Target, a YCII-related domain-containing protein from unclassified Austwickia: MPFYAVQYTYTDDAQALEAGRPAHRDYIRSFVEPGLLRASGPYPGADPDSALLIFKADSEKIVQDIIENDPFTRDHLIARHSIHEWRPLIGVFADELDD

Starting nanobody binder, numbered sequentially: DVQLVESGGGLVQAGGSLRLSCAASGFTLSTWVMYWGRQAPGKGREWVSGIFPSGDSTAYASSVKGRFTISRDNAKNTLYLQMNNLKPEDTALYYCVKLPGGSRPERERVGNKIYWGQGTQVTVSS

The two are predicted to dock like this:
Amino acid sequence: MPFYAVQYTYTDDAQALEAGRPAHRDYIRSFVEPGLLRASGPYPGADPDSALLIFKADSEKIVQDIIENDPFTRDHLIARHSIHEWRPLIGVFADELDD
Amino acid sequence: DVQLVESGGGLVQAGGSLRLSCAASGFTLSTWVMYWGRQAPGKGREWVSGIFPSGDSTAYASSVKGRFTISRDNAKNTLYLQMNNLKPEDTALYYCVKLPGGSRPERERVGNKIYWGQGTQVTVSS
């Protein structure tokens, strides 16, 4: 089951982001217990505001579906995103790689 | 009030089939991300299958891919899980979940919390 690194770049609407953050956090958190979301967090001090999300999923399509239905995406608060298959060859996730 | 009521569980022999239903009320099911989860005795919760509003996209855990099919009937406001070629390891309490993240009008109307059904038991005998 591959890993995917997702980067969000947010819009500059700080009030809308703050208002929408609880809905976004509840949505993203719902994938932790099933094991699909491995980590998520903002880059402190980044300009523009941005975040990293680490997924473990059977396909990029699953990750794409999750992102497209994020309240932040649906509310047009994500200016752009990227998805890359990621291989954690070194570190605490290395034992979870399955070739 | 948002409610999710599962049905269709039961005892079935290995290789058999069941269809689970999740009747939704208090919200328009088709506009929300929904999923089926399961919990086997003594184990943690496992995500089984999800369905997304965009294009009715569906996704499956590798353990059930090719055997299980998620679908919904918008007219009945009901989510389904068709389970074929059942195995003893599929024995679990199956529950549907409404995720936060509906459209903004829907989130404002019904709130943006996770809602869980009580579940329906599936027992697969060998």

All structures and binding outcomes here are computed predictions, not measurements.

## Variant 1

Q: In the binder, Val33 rests against target Tyr27 and Asn69, Ser54 grazes target Glu68 and Asn69, and Leu99 meets target Tyr27 and Phe31. Would Val33Pro/Ser54Asp/Leu99Ala hurt the binder's grip?

A: Yes, predicted binding weakens, and the starting design remains the incumbent. Pro33 only brushes target Tyr27, while Asp54 and Ala99 make no lasting contact. Alanine is probably too short for the aromatic patch.

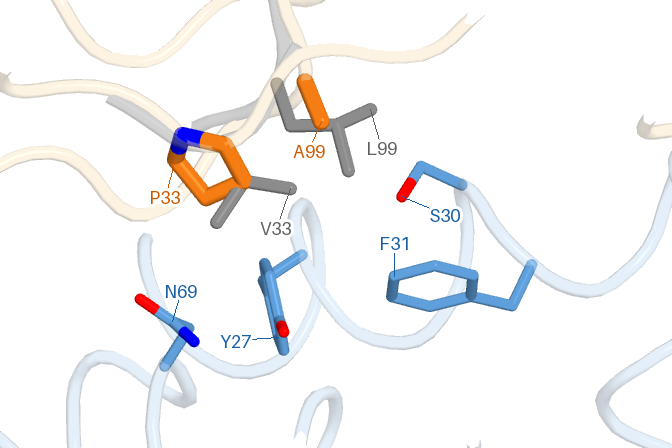
Val33Pro/Leu99Ala near target Tyr27, Phe31 and Asn69, with old side chains gray, new ones orange and target residues blue. Only one of the repeated predictions is pictured each time, with dashes for its possible hydrogen bonds; the text follows the consensus of the predictions, so the two can differ.

## Variant 2

Q: Binder Phe52 lies against target Asp65, Ile66 and Asn69, Pro53 touches target Asn69, and Ser57 hydrogen-bonds to target Lys61 and Asp65. Does Phe52His/Pro53Gln/Ser57Glu bind less or more avidly than the incumbent?

A: Far less avidly, by prediction. No reliable pose emerges; glutamate beside the target's acidic Asp65 may contribute.

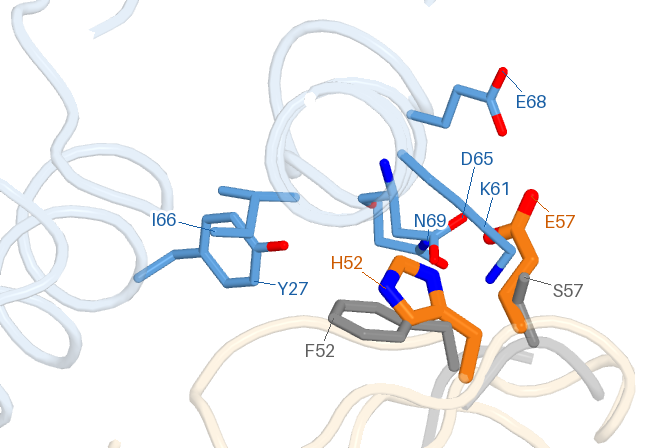
Phe52His/Ser57Glu overlaid on the earlier pose, near target Lys61, Asp65 and Ile66.

## Variant 3

Q: Binder Ser54 skims target Glu68 and Asn69, Pro100 contacts target Asp26 and Tyr27, and Arg107 salt-bridges to target Asp75. How does Ser54Gly/Pro100Lys/Arg107Phe stack up against the incumbent?

A: Far behind in predicted binding. Its placement is uncertain, but sacrificing both proline packing and a charge pair could be costly.

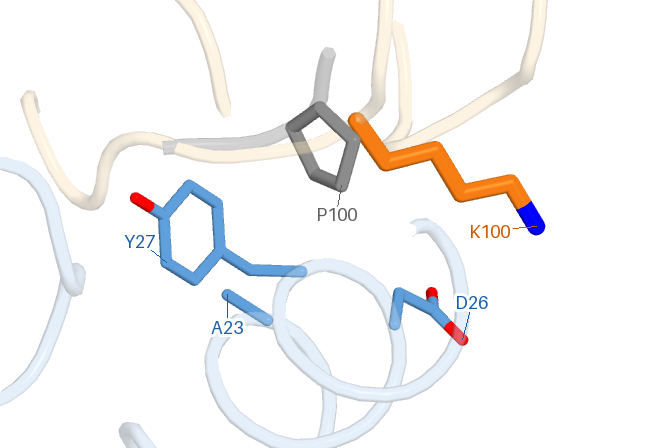
Pro100Lys near target Ala23, Asp26 and Tyr27.

## Variant 4

Q: Binder Ser54 brushes target Glu68 and Asn69, Ser57 hydrogen-bonds to target Lys61 and Asp65, and Gly101 makes a backbone hydrogen bond to target Arg74. Would Ser54Gln/Ser57Lys/Gly101Val bind less well than the incumbent?

A: Yes, less well in the model. Lys57 pairs with target Glu68, Val101 grazes target Pro71, and Gln54 has no stable partner. The new salt bridge apparently cannot replace the lost hydrogen bonds.

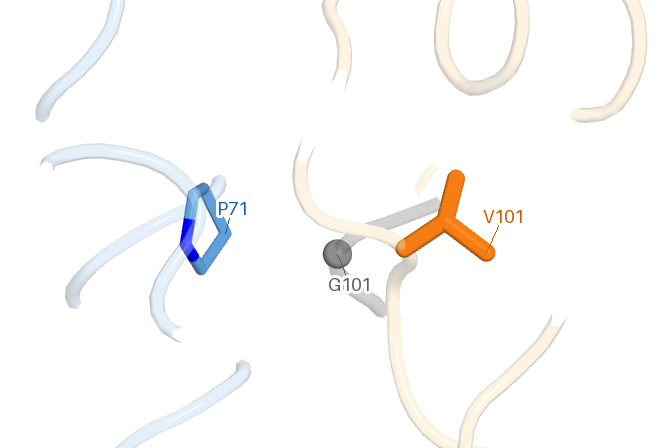
Gly101Val beside target Pro71.

## Variant 5

Q: Binder Ser57 hydrogen-bonds to target Lys61 and Asp65, while Gly102 skims target Arg74. Would Ser57Leu/Gly102Asp loosen the binder's hold?

A: Yes, predicted binding falls sharply. The pose is unresolved, though leucine's side chain cannot make serine's hydrogen bonds.

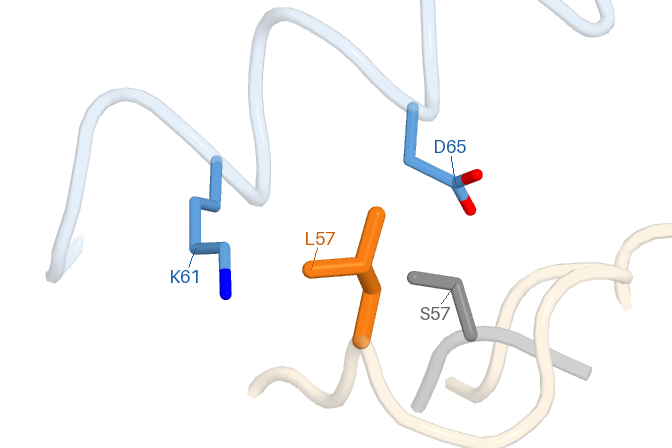
Ser57Leu near target Lys61 and Asp65.

## Variant 6

Q: Binder Thr31 has a backbone hydrogen bond to target Arg74, Pro53 touches target Asn69, and Gly55 lacks a regular partner. Does Thr31Ser/Pro53Ile/Gly55Lys bind less or more avidly?

A: More avidly, by prediction, and it becomes the incumbent. Ile53 leans on target Arg74 and makes a backbone hydrogen bond to target Asn69, while framework Ser62 engages target Asp58. Ser31 and Lys55 make no lasting contact, so isoleucine is a plausible contributor, though its effect is not isolated.

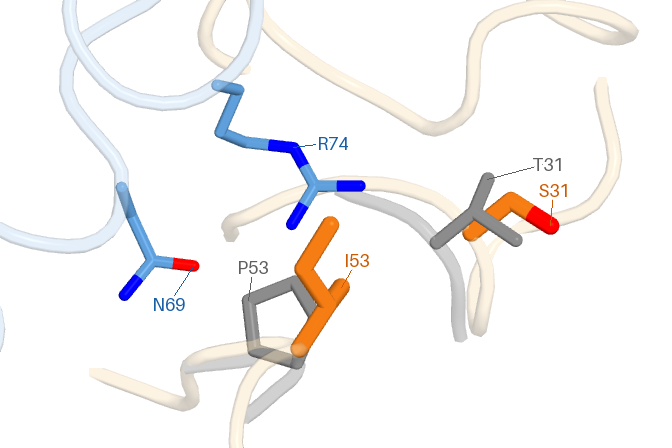
Thr31Ser/Pro53Ile near target Asn69 and Arg74.

## Variant 7

Q: Binder Phe52 covers target Asp65, Ile66 and Asn69, and Ser103 grazes target Arg74. How does Phe52Leu/Ser103Arg compare with the incumbent?

A: Far behind in computed binding. Leu52 misses target Asn69, Arg103 finds no stable partner, and the binder shifts, losing contacts with target Ser30, Glu33 and Ile62. The aromatic ring may help seat the whole interface.

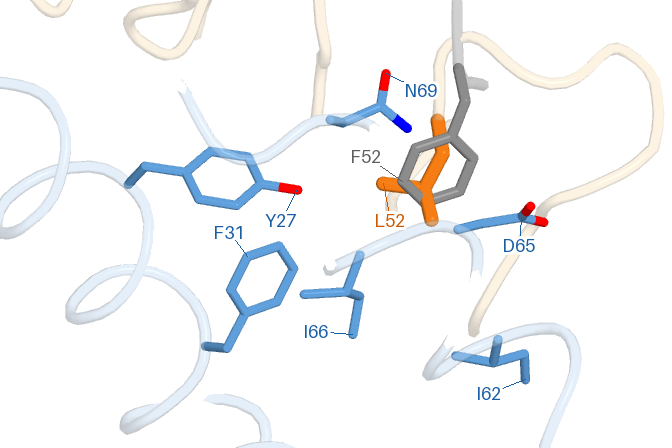
Phe52Leu near target Asp65, Ile66 and Asn69.

## Variant 8

Q: Binder Arg107 pairs with target Asp75 but sits near the target's positive Arg74. Would Arg107Lys bind less well?

A: No, it is predicted to bind better and becomes the incumbent. Lys107 has no persistent contact here, but binder Lys55 now salt-bridges to target Glu68 and binder Ser103 hydrogen-bonds to target Asp75. Binder Gly101 loses its bond to target Arg74. Reduced repulsion from that arginine may explain the gain.

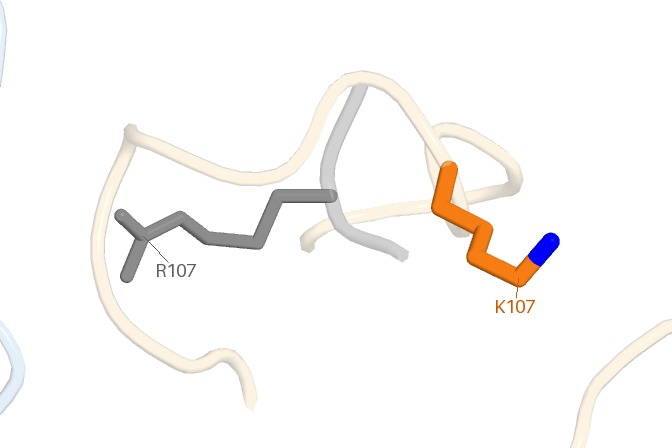
Arg107Lys with the old binder overlaid on the new pose and no target residue near enough to draw.

## Variant 9

Q: Binder Phe52 contacts target Asp65, Ile66 and Asn69, Leu99 meets target Tyr27 and Phe31, and Gly101 brushes target Ala23 and Pro71. Would Phe52Asn/Leu99Met/Gly101Asp hurt the grip?

A: Yes, modelled binding weakens greatly. No dependable pose results, perhaps because two hydrophobic contacts change at once.

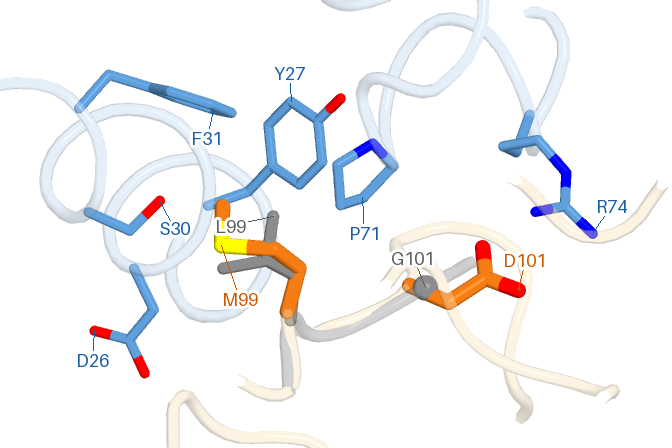
Leu99Met/Gly101Asp overlaid on the earlier pose, near target Tyr27, Phe31 and Pro71.

## Variant 10

Q: Binder Phe52 covers target Asp65, Ile66 and Asn69, Ile53 engages target Asn69 and Arg74, and Gly102 skims target Pro71, Arg74 and Asp75. Does Phe52Val/Ile53Leu/Gly102Tyr bind less or more avidly?

A: Much less avidly, the model predicts. With the pose uncertain, contacts cannot show which mutation is responsible.

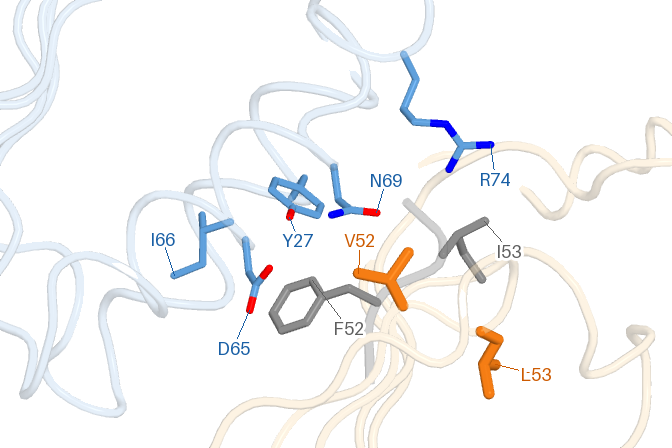
Phe52Val/Ile53Leu overlaid on the earlier pose, near target Ile66, Asn69 and Arg74.

## Variant 11

Q: Binder Ile53 engages target Asn69 and Arg74, Leu99 meets target Tyr27 and Phe31, and Ile114 touches target Asp26 and Ser30. How does Ile53Pro/Leu99Phe/Ile114Thr stack up?

A: Far behind in predicted binding. Phe99 adds contact with target Ser30, but Pro53 loses the backbone bond and the packing against target Arg74, and Thr114 scarcely reaches its partners. These losses probably outweigh the addition.

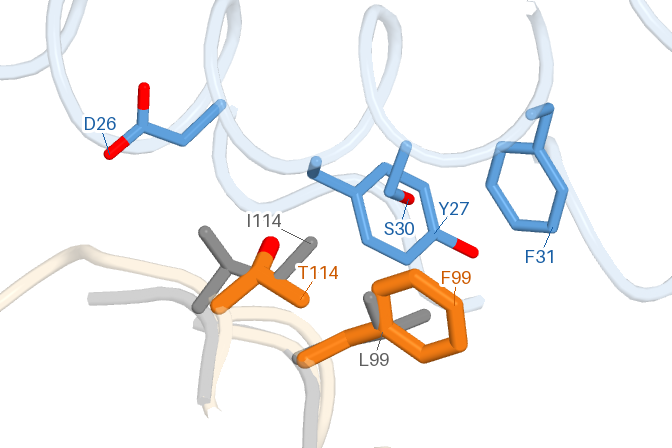
Leu99Phe/Ile114Thr near target Asp26, Tyr27, Ser30 and Phe31.

## Variant 12

Q: Binder Gly101 grazes target Ala23 and Pro71, and Ser103 hydrogen-bonds to target Asp75. Would Gly101Ser/Ser103Gly bind less well?

A: Yes, weaker binding is expected. Ser101 gains packing against target Tyr27 and a backbone bond to target Arg74, but Gly103 loses the bonds to target Asp75. Glycine there may also loosen the loop.

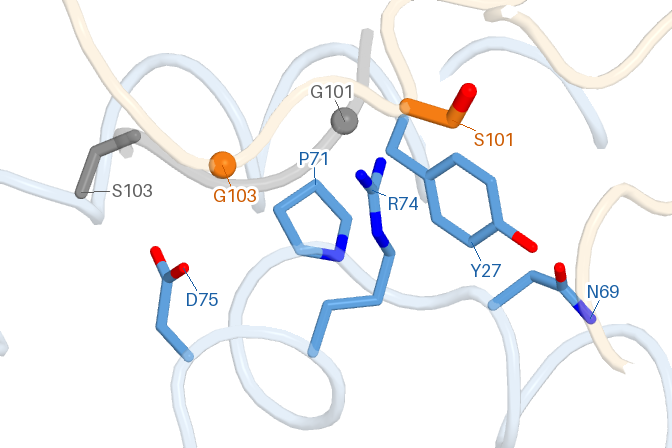
Gly101Ser/Ser103Gly near target Tyr27, Arg74 and Asp75.

## Variant 13

Q: Binder Ile114 rests against target Asp26 and Ser30. Would Ile114Val weaken the grip?

A: No, predicted binding holds about steady, and the incumbent keeps Ile114. Valine reaches both partners, suggesting the extra carbon matters little.

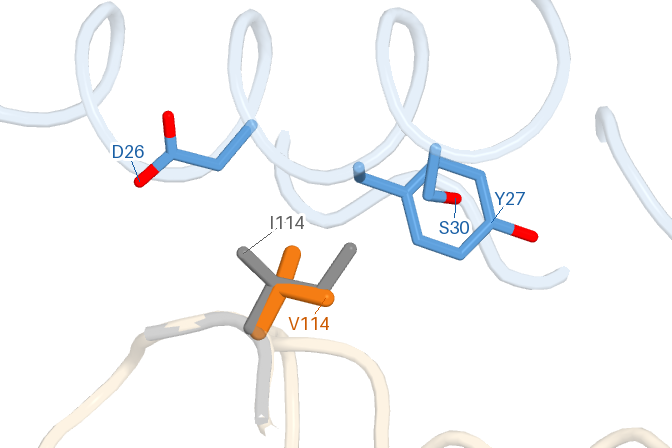
Ile114Val near target Asp26 and Ser30.

## Variant 14

Q: Binder Phe52 lies against target Asp65, Ile66 and Asn69, and Gly102 brushes target Pro71, Arg74 and Asp75. Does Phe52Met/Gly102Val bind less or more avidly?

A: Far less avidly in the model, with no trustworthy pose. Flexible methionine may replace a flat ring poorly, or valine may strain the loop.

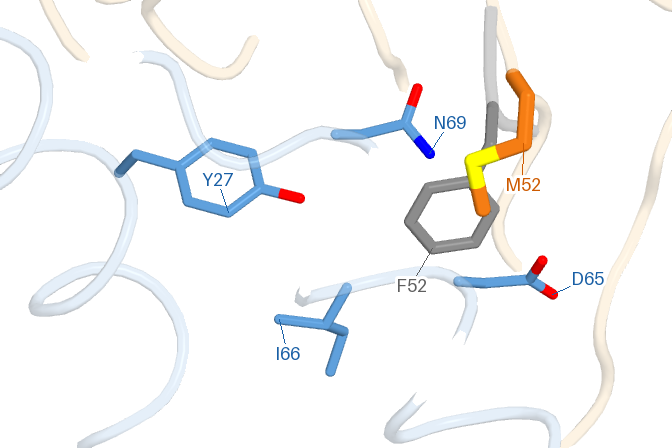
Phe52Met overlaid on the earlier pose, near target Asp65, Ile66 and Asn69.

## Variant 15

Q: Binder Ile53 has a backbone bond to target Asn69 and leans on target Arg74. How does Ile53Thr measure up to the incumbent?

A: Far behind in predicted binding. Thr53 keeps the backbone bond and adds another hydrogen bond to target Asn69, but loses target Arg74. This lone mutation suggests that nonpolar packing is worth more here than an extra polar contact.

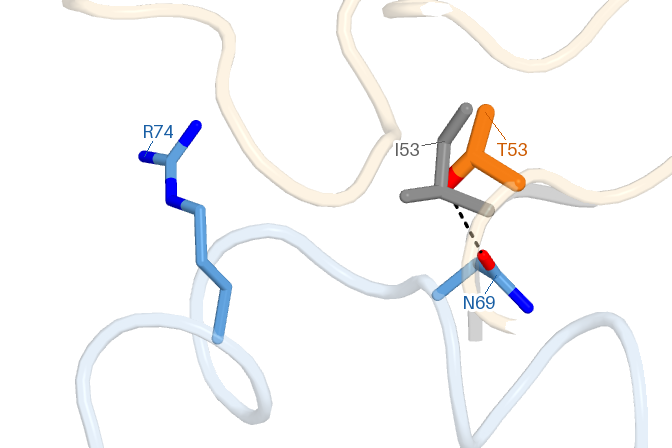
Ile53Thr near target Asn69 and Arg74.

## Variant 16

Q: Binder Val33 touches target Asn69, to which binder Ser54 makes a backbone hydrogen bond. Would Val33Thr/Ser54Ala bind less well?

A: No, predicted binding improves, making this the incumbent. Both contacts persist, while Thr33 adds a hydrogen bond to target Asn69 and Ala54 settles against target Glu68. Binder Gly101 regains target Arg74 as binder Ser103 releases target Asp75. Threonine may help by supplying a hydroxyl within valine's shape, but either mutation could drive the gain.

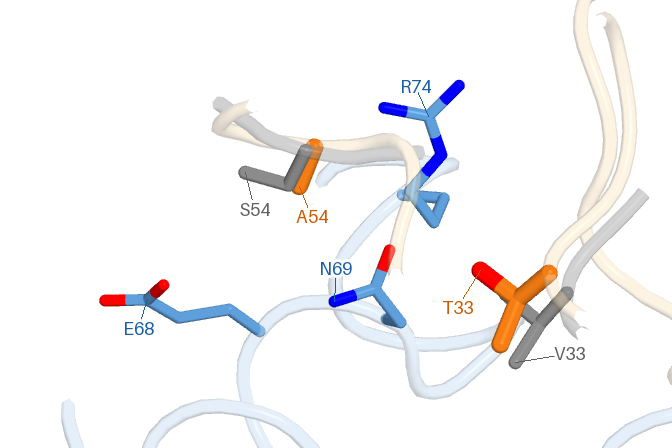
Val33Thr/Ser54Ala near target Glu68 and Asn69.

## Variant 17

Q: Binder Ser57 hydrogen-bonds to target Lys61 and Asp65. Would Ser57Tyr hurt the binder's hold?

A: Yes, predicted binding drops steeply, leaving no reliable pose. Tyrosine retains a hydroxyl, but its ring is probably too bulky here.

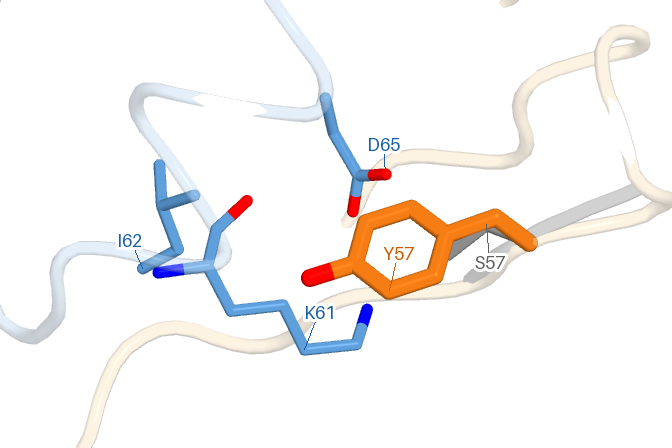
Ser57Tyr overlaid on the earlier pose, near target Lys61, Ile62 and Asp65.

## Variant 18

Q: Binder Leu99 meets target Tyr27 and Phe31, while binder Arg104 has no consistent partner. Does Leu99Asp/Arg104Tyr bind less or more avidly?

A: Far less avidly, by prediction. The pose is uncertain, but burying a charge against aromatic rings would likely be costly.

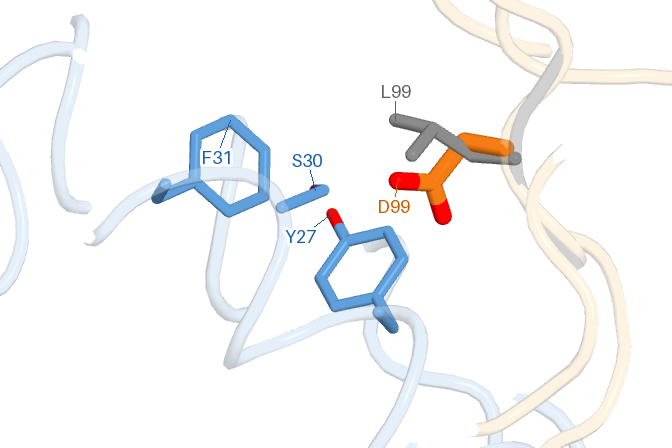
Leu99Asp overlaid on the earlier pose, near target Tyr27 and Phe31.

## Variant 19

Q: Binder Phe52 covers target Asp65, Ile66 and Asn69, Ser57 bonds to target Lys61 and Asp65, and Gly102 grazes target Arg74. How does Phe52Leu/Ser57Gln/Gly102Leu stack up?

A: Far behind in modelled binding, without a settled pose. Losing the ring and enlarging two small residues could each contribute.

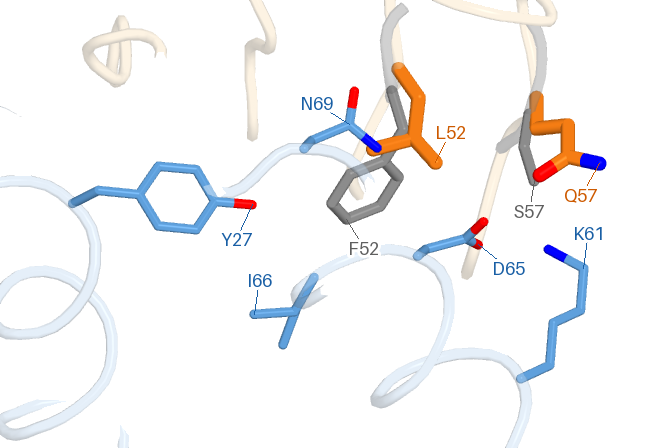
Phe52Leu/Ser57Gln overlaid on the earlier pose, near target Lys61, Asp65 and Ile66.

## What the target wants

Variant 16 is the best design, carrying Thr31Ser/Val33Thr/Pro53Ile/Ser54Ala/Gly55Lys/Arg107Lys. It has a confidently modelled interface and is predicted to bind far better than the start.

Final sequence: DVQLVESGGGLVQAGGSLRLSCAASGFTLSSWTMYWGRQAPGKGREWVSGIFIAKDSTAYASSVKGRFTISRDNAKNTLYLQMNNLKPEDTALYYCVKLPGGSRPEKERVGNKIYWGQGTQVTVSS

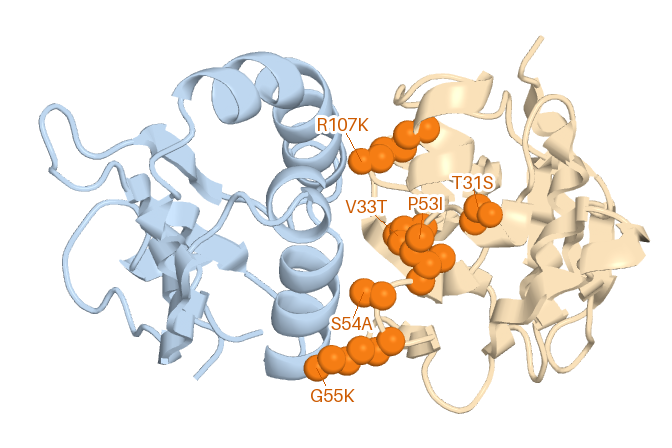
The final complex, with the target pale blue, the binder pale orange and mutated side chains as orange spheres.

The predictions favor a close fit along the target helix spanning Lys61 to Asn69. The binder supplies aromatic Phe52, nonpolar Ile53 reaching to target Arg74, and small, hydrogen-bonding Ser57. Around these, binder Thr33 bonds to target Asn69, while compact Ala54 and positive Lys55 meet target Glu68.

They also favor hydrophobic cover for target Tyr27 and Phe31, shared among binder Leu99, Pro100, Tyr35 and Trp47. Binder Arg45 pairs with target Glu33. Lysine is preferred to arginine at binder position 107, and reaches target Asp75 in the final model. Binder position 114 accepts isoleucine or valine.

The clearest binder changes to avoid are polar threonine at 53 and bulky tyrosine at 57, each tested alone. Every variant replacing binder Phe52, Leu99, Gly101 or Gly102 also loses predicted binding, although accompanying mutations make those preferences less certain.